The target was a nuclease from Pseudomonadota.

Target sequence: MPLLSRLAISLLTAASLFPPQAAIAETLLGRIVSITDGDTVTVLDPTNQQHKIRLMGIDAPEKAQPFGSRSQQNLGALLFGRDVAVEWNKRDRYGRIVGKIMVAAQGCNDPQCPKDVDSGLEQIKIGLAWWYQQYAREQTPTDRASYEQAEFMAKTQRLGLWADRNSIPPWQWRREK

Starting minibinder sequence: DSREKLLRQVEKLNKKHGVPLSDKQLALFWKLYKASGNGPYTELEYELYYKSIAENFDDDDDDDDQ

Backbone model:
């Protein structure tokens, strides 16, 4: 009955009190109340708590960078004042939710409209953000494929930032500043 | 109407914050307000939208506003 080895086993199970950091997708429902830039927004939840959201899988031009204001304004056109579903599984070191923001199609204002528009994907599709390959492992395989294809198509159609042959991605822009 | 409602809220918030929105900022706010479906919004939501417009869409401030 007195097994000190079983106490050591109990200590090992106690050392794993924190659940695995596995990507359990969560959904935050709320309304967009702020557009900071082309990949960062704030959601107000039903309890009036504000959540800062960094869009997963994209990197938008910096505000001072070419297309920065256009990227921000397009995200505003997609999301400003609208009800959204944020699909997420982590916060970054600044406390921001890193997530995918789903919204209803433009002009569909019925509460029952399906939220099937991926706002980050829309930014890529029209050449107003890069697919952020450095963090692609945080995306589902389906989203990685969709974002990659959307970026390729935007490049070949020379949309938005791809109309400039010498466009500099934001992670390089930040390094050269 | 919905434009008059927005303008009354903006006037109230201009007084509260002491620096009125620029003409460009107000035009943008109206454009986005219409695109969102013209409310209804709570007073807290109007204030947060106002602040987003004032702080994040200042054409004279090209800094990264992270």
């Amino acid at each position: 009955m007195p097994l000190l080895s079983r106490l050591a086993i109990s200590l090992l199970t106690a050392a794993s009190l924190f659940p695995p950091q596995a990507a359990i997708a969560e959904t935050l429902l709320g309304r967009i109340v702020s557009i900071t830039d082309g990949d960062t927004v704030t959601v107000l939840d039903p309890t009036n708590q504000q959540h800062k959201i960094r869009l997963m899988g994209i990197d938008a031009p910096e505000k001072a960078q070419p297309f920065g204001s256009r990227s921000q304004q397009n995200l505003g056109a997609l999301l400003f004042g609208r009800d959204v579903a944020v699909e997420w599984n982590k916060r970054d070191r600044y406390g921001r939710i890193v997530g995918k923001i789903m919204v209803a199609a433009q002009g569909c204002n019925d509460p029952q409209c399906p939220k099937d528009v991926d706002s980050g994907l829309e930014q890529i599709k029209i050449g107003l953000a890069w697919w952020y390959q450095q963090y692609a492992r945080e995306q589902t395989p389906t989203d990685r494929a969709s974002y990659e294809q959307a970026e390729f198509m935007a490049k070949t159609q020379r949309l938005g930032l791809w109309a400039d042959r010498n466009s500099i991605p934001p992670w390089q822009w930040r390094r050269e500043k | 109407d919905s434009r008059e409602k927005l303008l009354r809220q903006v006037e109230k918030l201009n007084k509260k914050h002491g620096v009125p929105l620029s003409d460009k900022q107000l035009a943008l706010f109206w454009k986005l307000y219409k695109a969102s479906g013209n409310g209804p919004y709570t007073e807290l939501e109007y204030e947060l939208y106002y602040k987003s417009i004032a702080e994040n869409f200042d054409d004279d401030d090209d800094d990264d506003d992270q």

Every structure and every effect on binding described here was predicted by computer, and none was measured.

## Design 1: positions 32 and 38

The first design swapped binder leucine 32 to phenylalanine and asparagine 38 to valine. Leu32, in helix 2, rested against target Gly76 and Phe80, while the loop residue Asn38 had no consistent contact. With both swaps introduced, predicted binding improved greatly, and this design became the incumbent, the base for further swaps.

Phe32 kept the old contacts and added target Gln73 and Ala77, and binder Leu28 now met Gln73 too. Val38 made no lasting contact. The broad ring probably covered the target helix more fully, although neither swap was tested alone.

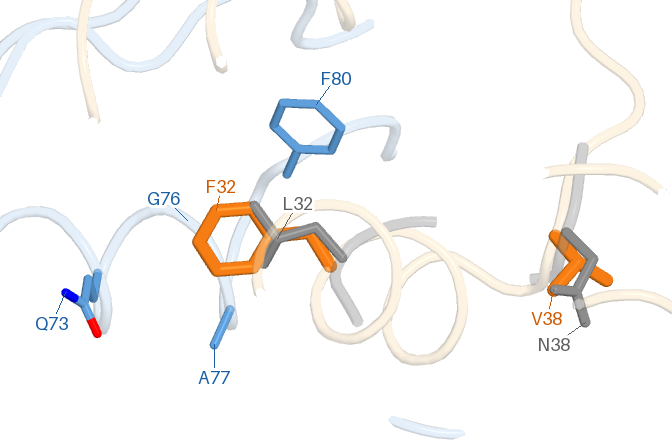
Leucine 32 to phenylalanine and asparagine 38 to valine, with old side chains gray, new ones orange, and target Gln73, Gly76, Ala77 and Phe80 blue. In every panel, a dashed line is a polar contact in that particular model; the description keeps to bonds found in a majority of the models.

## Design 2: positions 48 and 61

Binder leucine 48 went to isoleucine and aspartate 61 to leucine. From helix 3, Leu48 touched target Val33, Leu44 and Gln50; Asp61, in the acidic tail, grazed target Ser69. Introduced into the incumbent, the pair produced a large loss in predicted binding and was dropped.

Ile48 held only Val33, and Leu61 skimmed target Lys63 and Ser69. Binder Ser36 lost target Gly81, while binder Pro40 and Tyr41 lost target Arg31. Isoleucine branches closer to the backbone and may have fitted less well, but the tail swap could also have been responsible.

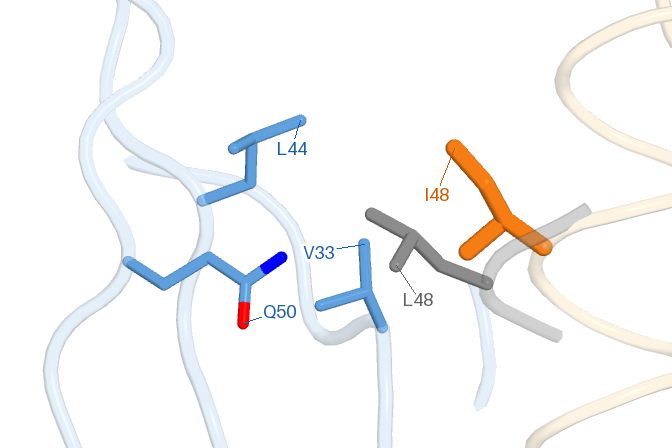
Leucine 48 to isoleucine, with target Val33, Leu44 and Gln50.

## Design 3: positions 31 and 32

In binder helix 2, lysine 31 changed to asparagine and phenylalanine 32 to tyrosine. Lys31 had brushed target Ala77, part of the patch under Phe32. As a result of these swaps, computed affinity was lost, and the incumbent stayed.

Asn31 had no regular partner. Tyr32 hydrogen-bonded to the backbone of target Gln73, but binder Leu28 lost that residue and binder Tyr41 stopped packing against target Gly81. A hydroxyl must shed water to enter an interface, and the new bond may not have repaid that cost, though the effect of Asn31 could not be separated.

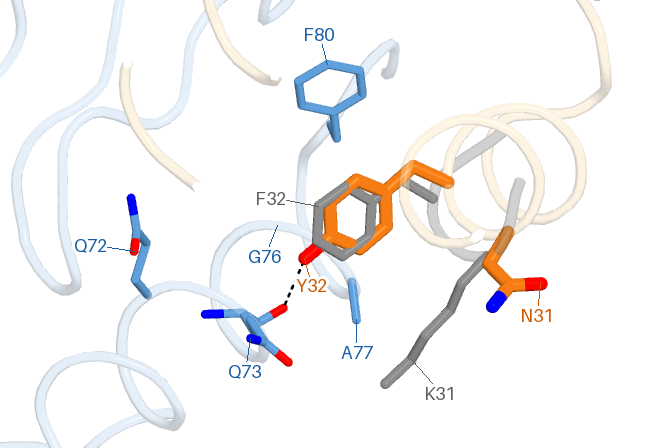
Phenylalanine 32 to tyrosine and lysine 31 to asparagine, with target Gln73, Gly76, Ala77 and Phe80.

## Design 4: position 32

Binder phenylalanine 32, lying across target Gln73, Gly76, Ala77 and Phe80, was swapped to histidine. The swap severely compromised predicted affinity and was discarded.

His32 reached only Gly76 and Phe80. Binder Leu28 and Tyr41 lost the same packing as in design 3, although binder Val38 gained target Arg31. A ring alone was evidently not enough: the site seemed to prefer phenylalanine's larger, nonpolar face.

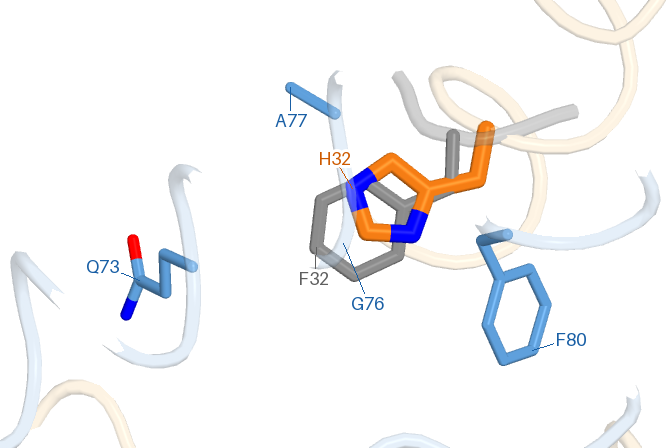
Phenylalanine 32 to histidine, with target Gln73, Gly76, Ala77 and Phe80.

## Design 5: position 39

Next came glycine 39 to proline, in the binder loop between helices 2 and 3, where Gly39 had no persistent target contact. Were the binder to take on this swap, the prediction ran, the result would be better binding. The design became the incumbent.

Pro39 lay against target Arg31. Proline's ring offers a small nonpolar surface and restricts the backbone, so it plausibly both added packing and steadied the loop.

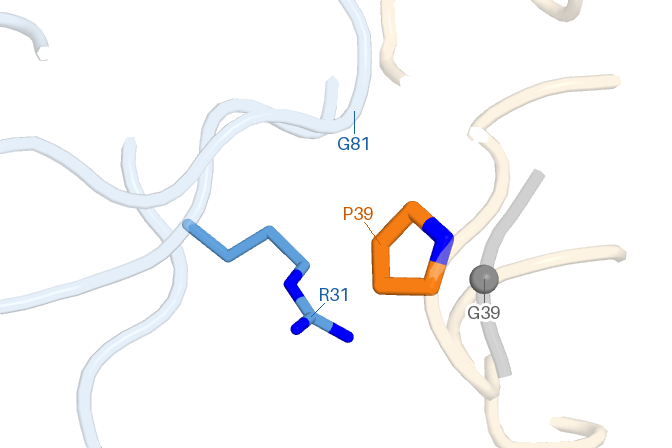
Glycine 39 to proline, with target Arg31 and Gly81.

## Design 6: positions 39 and 52

Binder proline 39, which touched target Arg31, returned to glycine, and serine 52 went to asparagine. Ser52, in helix 3, hydrogen-bonded to target Ser34 and the backbone of Ile35. When both swaps were made, modelled binding weakened, so neither was kept.

Gly39 lost Arg31. Asn52 preserved serine's bonds and pressed against Ile35, but binder Asn56, a helical turn away, lost its own bonds to Ser34 and Ile35. The longer side chain may have crowded its neighbour, though removing the proline could alone explain the decline.

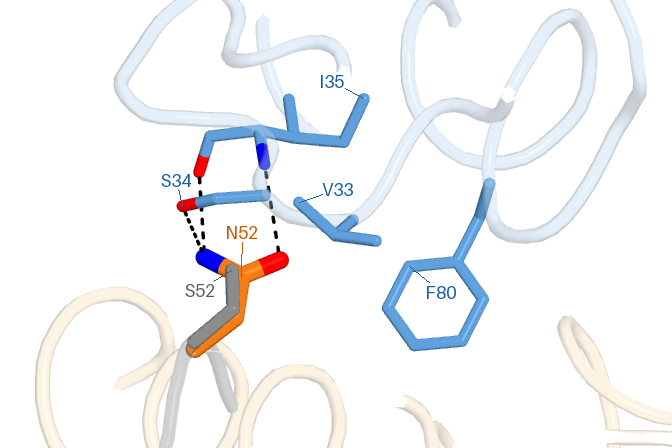
Serine 52 to asparagine, with target Val33, Ser34, Ile35 and Phe80.

## Design 7: position 55

Binder glutamate 55, in helix 3 and just within reach of target Lys63, was swapped to tryptophan. Placed in the incumbent, the swap produced a loss in predicted binding and was set aside.

Trp55 found no stable contact. The swap probably gave up a loose attraction between opposite charges, while leaving a large ring with nothing to cover.

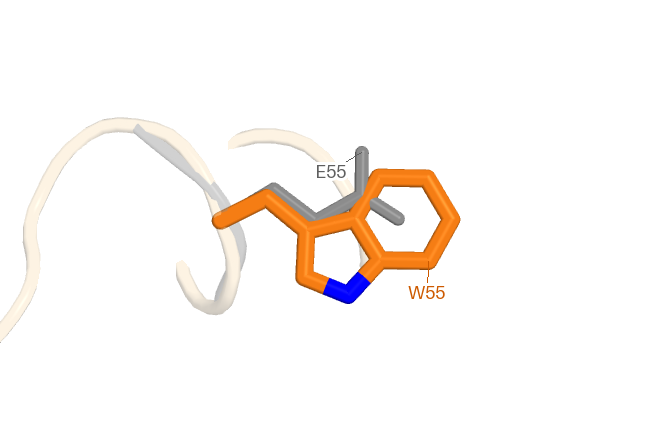
Glutamate 55 to tryptophan, with no target residue near enough to draw.

## Design 8: positions 48 and 49

In binder helix 3, leucine 48 went to isoleucine and tyrosine 49 to leucine. Leu48 contacted target Val33, Leu44 and Gln50, and Tyr49 contacted target Val33, Phe80 and Gly81. As a result of the pair, predicted affinity was neither appreciably gained nor lost, and the incumbent remained.

Ile48 gave up Gln50, and both Leu49 and binder Ser36 lacked Gly81. The nonpolar contacts with target Val33, Leu44 and Phe80 survived, which suggested that they mattered more than having a ring at position 49.

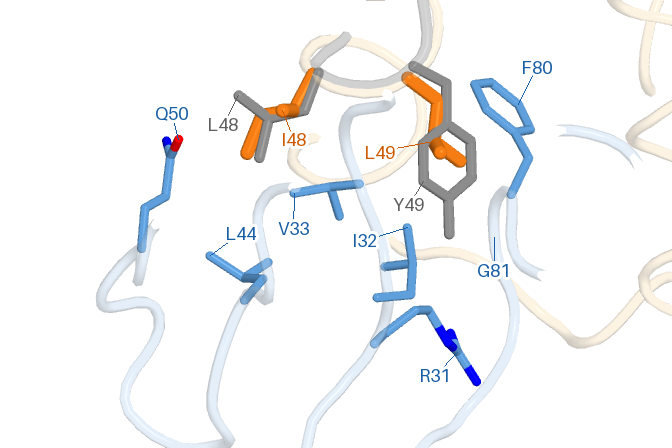
Tyrosine 49 to leucine and leucine 48 to isoleucine, with target Val33, Leu44, Gln50, Phe80 and Gly81.

## Design 9: position 33

Binder tyrosine 33, a helix 2 residue without a consistent target contact, changed to isoleucine. The swap compromised computed affinity and was not retained.

Ile33 also stayed clear of the target. Elsewhere, binder Pro39 lost target Arg31 and binder Ser52 gained target Phe80. Direct contacts did not explain the result; tyrosine may have helped position the binder's own helices and loop.

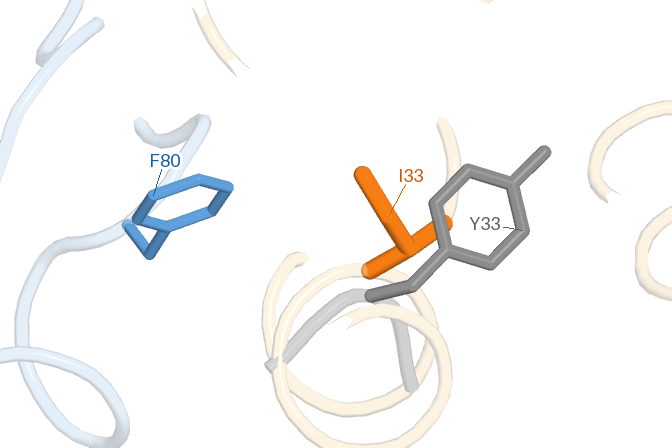
Tyrosine 33 to isoleucine, with target Phe80.

## Design 10: positions 44 and 45

Leucine 44 and glutamate 45, in binder helix 3, both went to methionine. Binder Leu44 leaned on target Asn48, and Glu45 formed a salt bridge with target Arg31. Were the binder to adopt both, the expected result would be a large loss of binding, so the incumbent stood.

Met44 only grazed target Leu44 and Asn48. Met45 still touched Arg31 but had no charge to pair with it. The missing salt bridge was a likely cause, possibly compounded by looser packing at Met44.

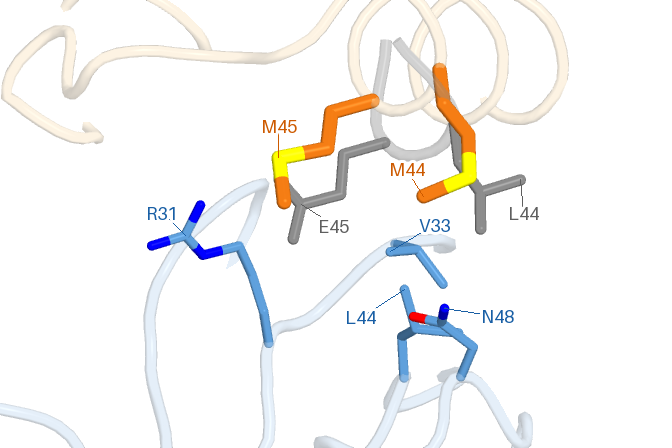
Glutamate 45 and leucine 44 to methionine, with target Arg31, Val33, Leu44 and Asn48.

## Design 11: positions 40 and 61

Binder proline 40 and aspartate 61 were each swapped to leucine. The loop residue Pro40 hydrogen-bonded through its backbone to target Arg31, and Asp61 lightly touched target Ser69. With these swaps in place, predicted binding weakened sharply, and both were dropped.

Leu40 kept the backbone bond and Leu61 had no lasting partner, so contacts explained little. The loop may have lost useful stiffness. However, Leu61 had also appeared in design 2, which cast suspicion on trading a tail charge for a greasy side chain.

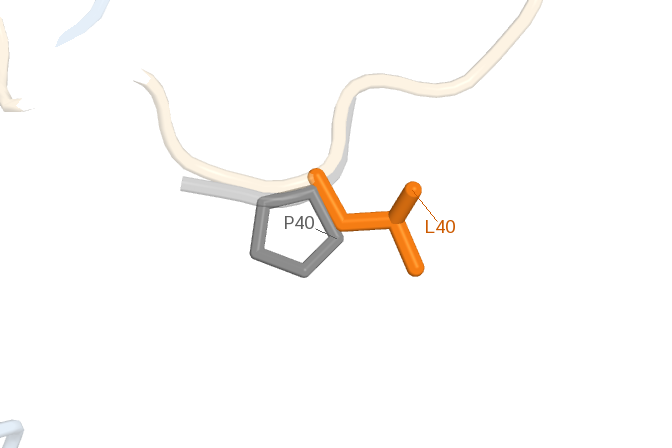
Proline 40 to leucine, with no target residue near enough to draw.

## Design 12: positions 41 and 48

Binder tyrosine 41 went to glutamate and leucine 48 to arginine. From the loop, Tyr41 lay against target Arg31 and Gly81 and hydrogen-bonded to the latter's backbone; Leu48 covered target Val33, Leu44 and Gln50. Brought into the incumbent, the swaps produced a large predicted loss in binding and were rejected.

The binder could no longer be placed reliably on the target, so no new contacts could be read. Removing the ring and putting a charge on a mostly nonpolar patch were both plausible causes.

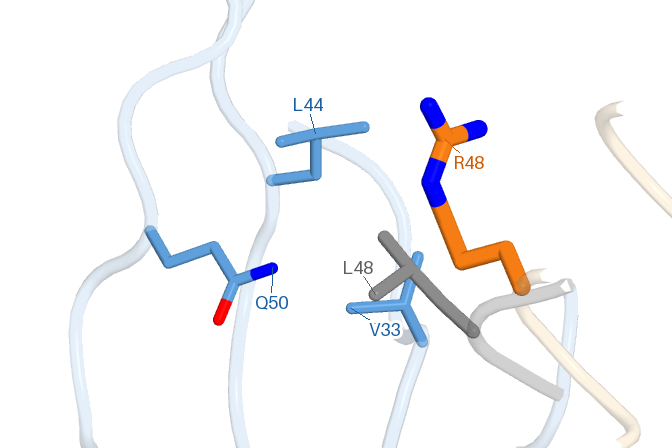
Leucine 48 to arginine, with target Val33, Leu44 and Gln50.

## Design 13: position 61

Binder aspartate 61, in marginal contact with target Ser69, changed to glutamate. As a result, computed affinity was essentially neither gained nor lost, and the incumbent kept Asp61.

The longer Glu61 settled against Ser69 with its charge preserved. That extra contact apparently counted for little, perhaps because such an acidic tail tends to stay mobile.

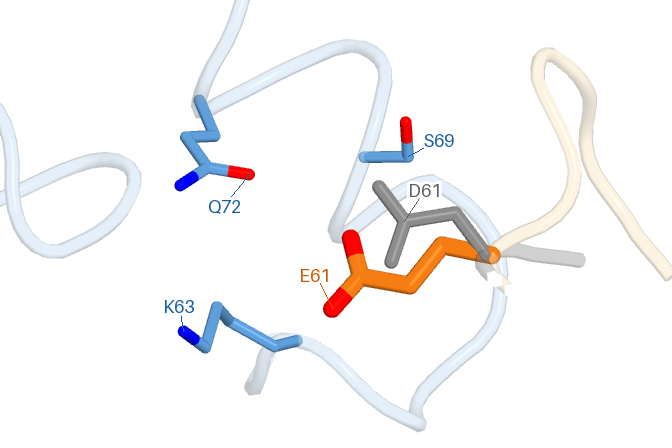
Aspartate 61 to glutamate, with target Lys63, Ser69 and Gln72.

## Design 14: positions 35 and 53

Binder alanine 35 went to leucine and isoleucine 53 to valine. Ala35, in helix 2, skimmed target Ala77, Arg82 and Gln106, while Ile53, in helix 3, rested on target Phe80. The double swap compromised modelled affinity and was left behind.

Leu35 made firmer contact with Ala77 and Gln106, and Val53 still reached Phe80, so the contacts gave no clear explanation. Leucine may have been too bulky, or valine too short for a snug fit.

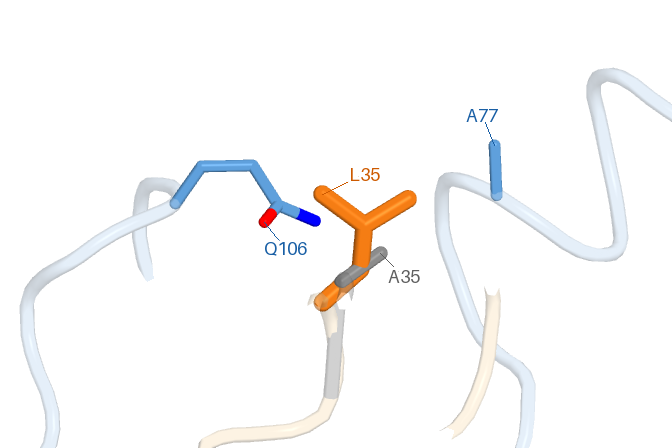
Alanine 35 to leucine, with target Ala77 and Gln106.

## Design 15: positions 28 and 35

In binder helix 2, leucine 28 changed to phenylalanine and alanine 35 again to leucine. Leu28 touched target Gln73, and Ala35 brushed target Ala77, Arg82 and Gln106. Were the binder to carry both, the predicted result would be much weaker binding. The incumbent held.

Phe28 kept Gln73 and Leu35 met Ala77, but packing was lost between binder Pro39 and target Arg31, and between binder Tyr41 and target Gly81. Extra bulk may have shifted the helix and its adjoining loop. Both designs with Leu35 fared worse, though neither isolated it.

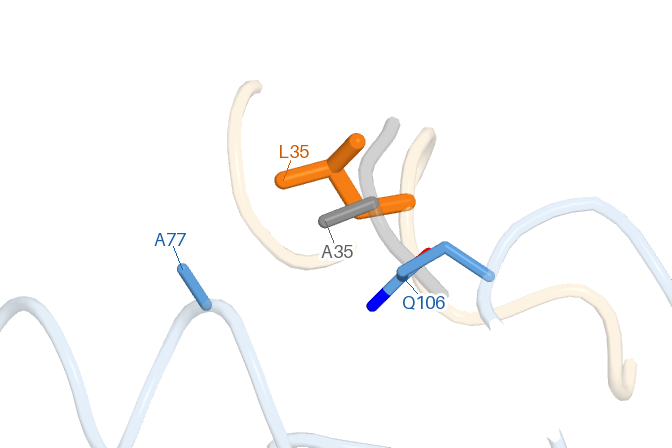
Alanine 35 to leucine, with target Ala77 and Gln106.

## Design 16: positions 49 and 61

Binder tyrosine 49 went to methionine and aspartate 61 to glutamate. Tyr49 sat against target Val33, Phe80 and Gly81, and Asp61 grazed target Ser69. Once both were introduced, predicted binding improved, making this design the incumbent.

Met49 kept Val33 and Phe80, binder Ser52 gained Phe80, and Glu61 had no consistent contact. Since Glu61 alone had changed little, methionine probably supplied the gain. Its flexible, unbranched chain may have fitted here better than tyrosine's ring or the branched leucine of design 8.

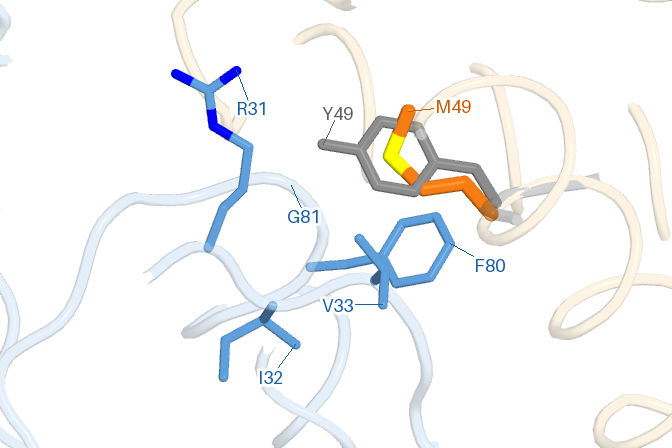
Tyrosine 49 to methionine, with target Arg31, Ile32, Val33, Phe80 and Gly81.

## What the predictions favored

Design 16 was the best overall, with a confidently modelled interface and far better predicted binding than the start. It carried Phe32, Val38, Pro39, Met49 and Glu61.

Final sequence: DSREKLLRQVEKLNKKHGVPLSDKQLALFWKFYKASGVPPYTELEYELMYKSIAENFDDDEDDDDQ

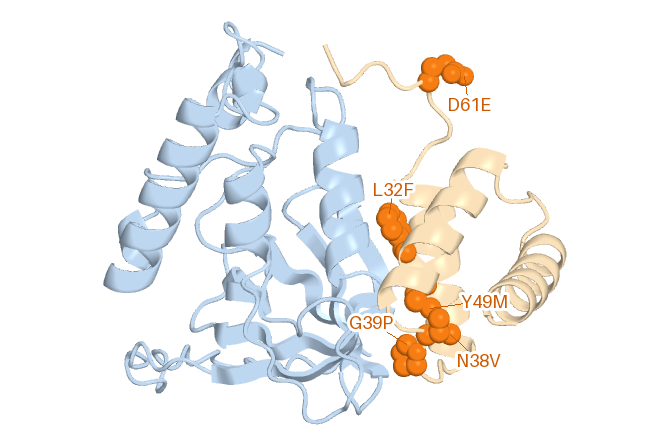
The final complex, with the target pale blue, the binder pale orange and side chains that differ from the start as orange spheres.

The predictions favored a nonpolar cluster around target Phe80, built from binder Phe29, Phe32, Met49 and Ile53. Position 32 did best with a large ring free of polar groups, and position 49 with a flexible hydrophobic chain. Nearby, binder Leu48 covered target Val33 and Leu44, while binder Leu28 and Phe57 met target Gln73.

Polar contacts flanked this cluster. At target Arg31, the favored binder offered Pro39 and Tyr41 for packing, the backbone of Pro40 for a hydrogen bond and acidic Glu45 for a salt bridge. At target Ser34 and Ile35, it placed a small Ser52 beside Asn56, both forming hydrogen bonds. Its tail stayed acidic, with binder Asp65 pairing with target Arg70.

On the binder, the predictions argued directly against histidine at 32, isoleucine at 33 and tryptophan at 55. Less certainly, because these swaps came in pairs, they favored avoiding extra bulk at 28, 35 and 52, new charges at 41 and 48, and nonpolar replacements for the acids at 45 and 61.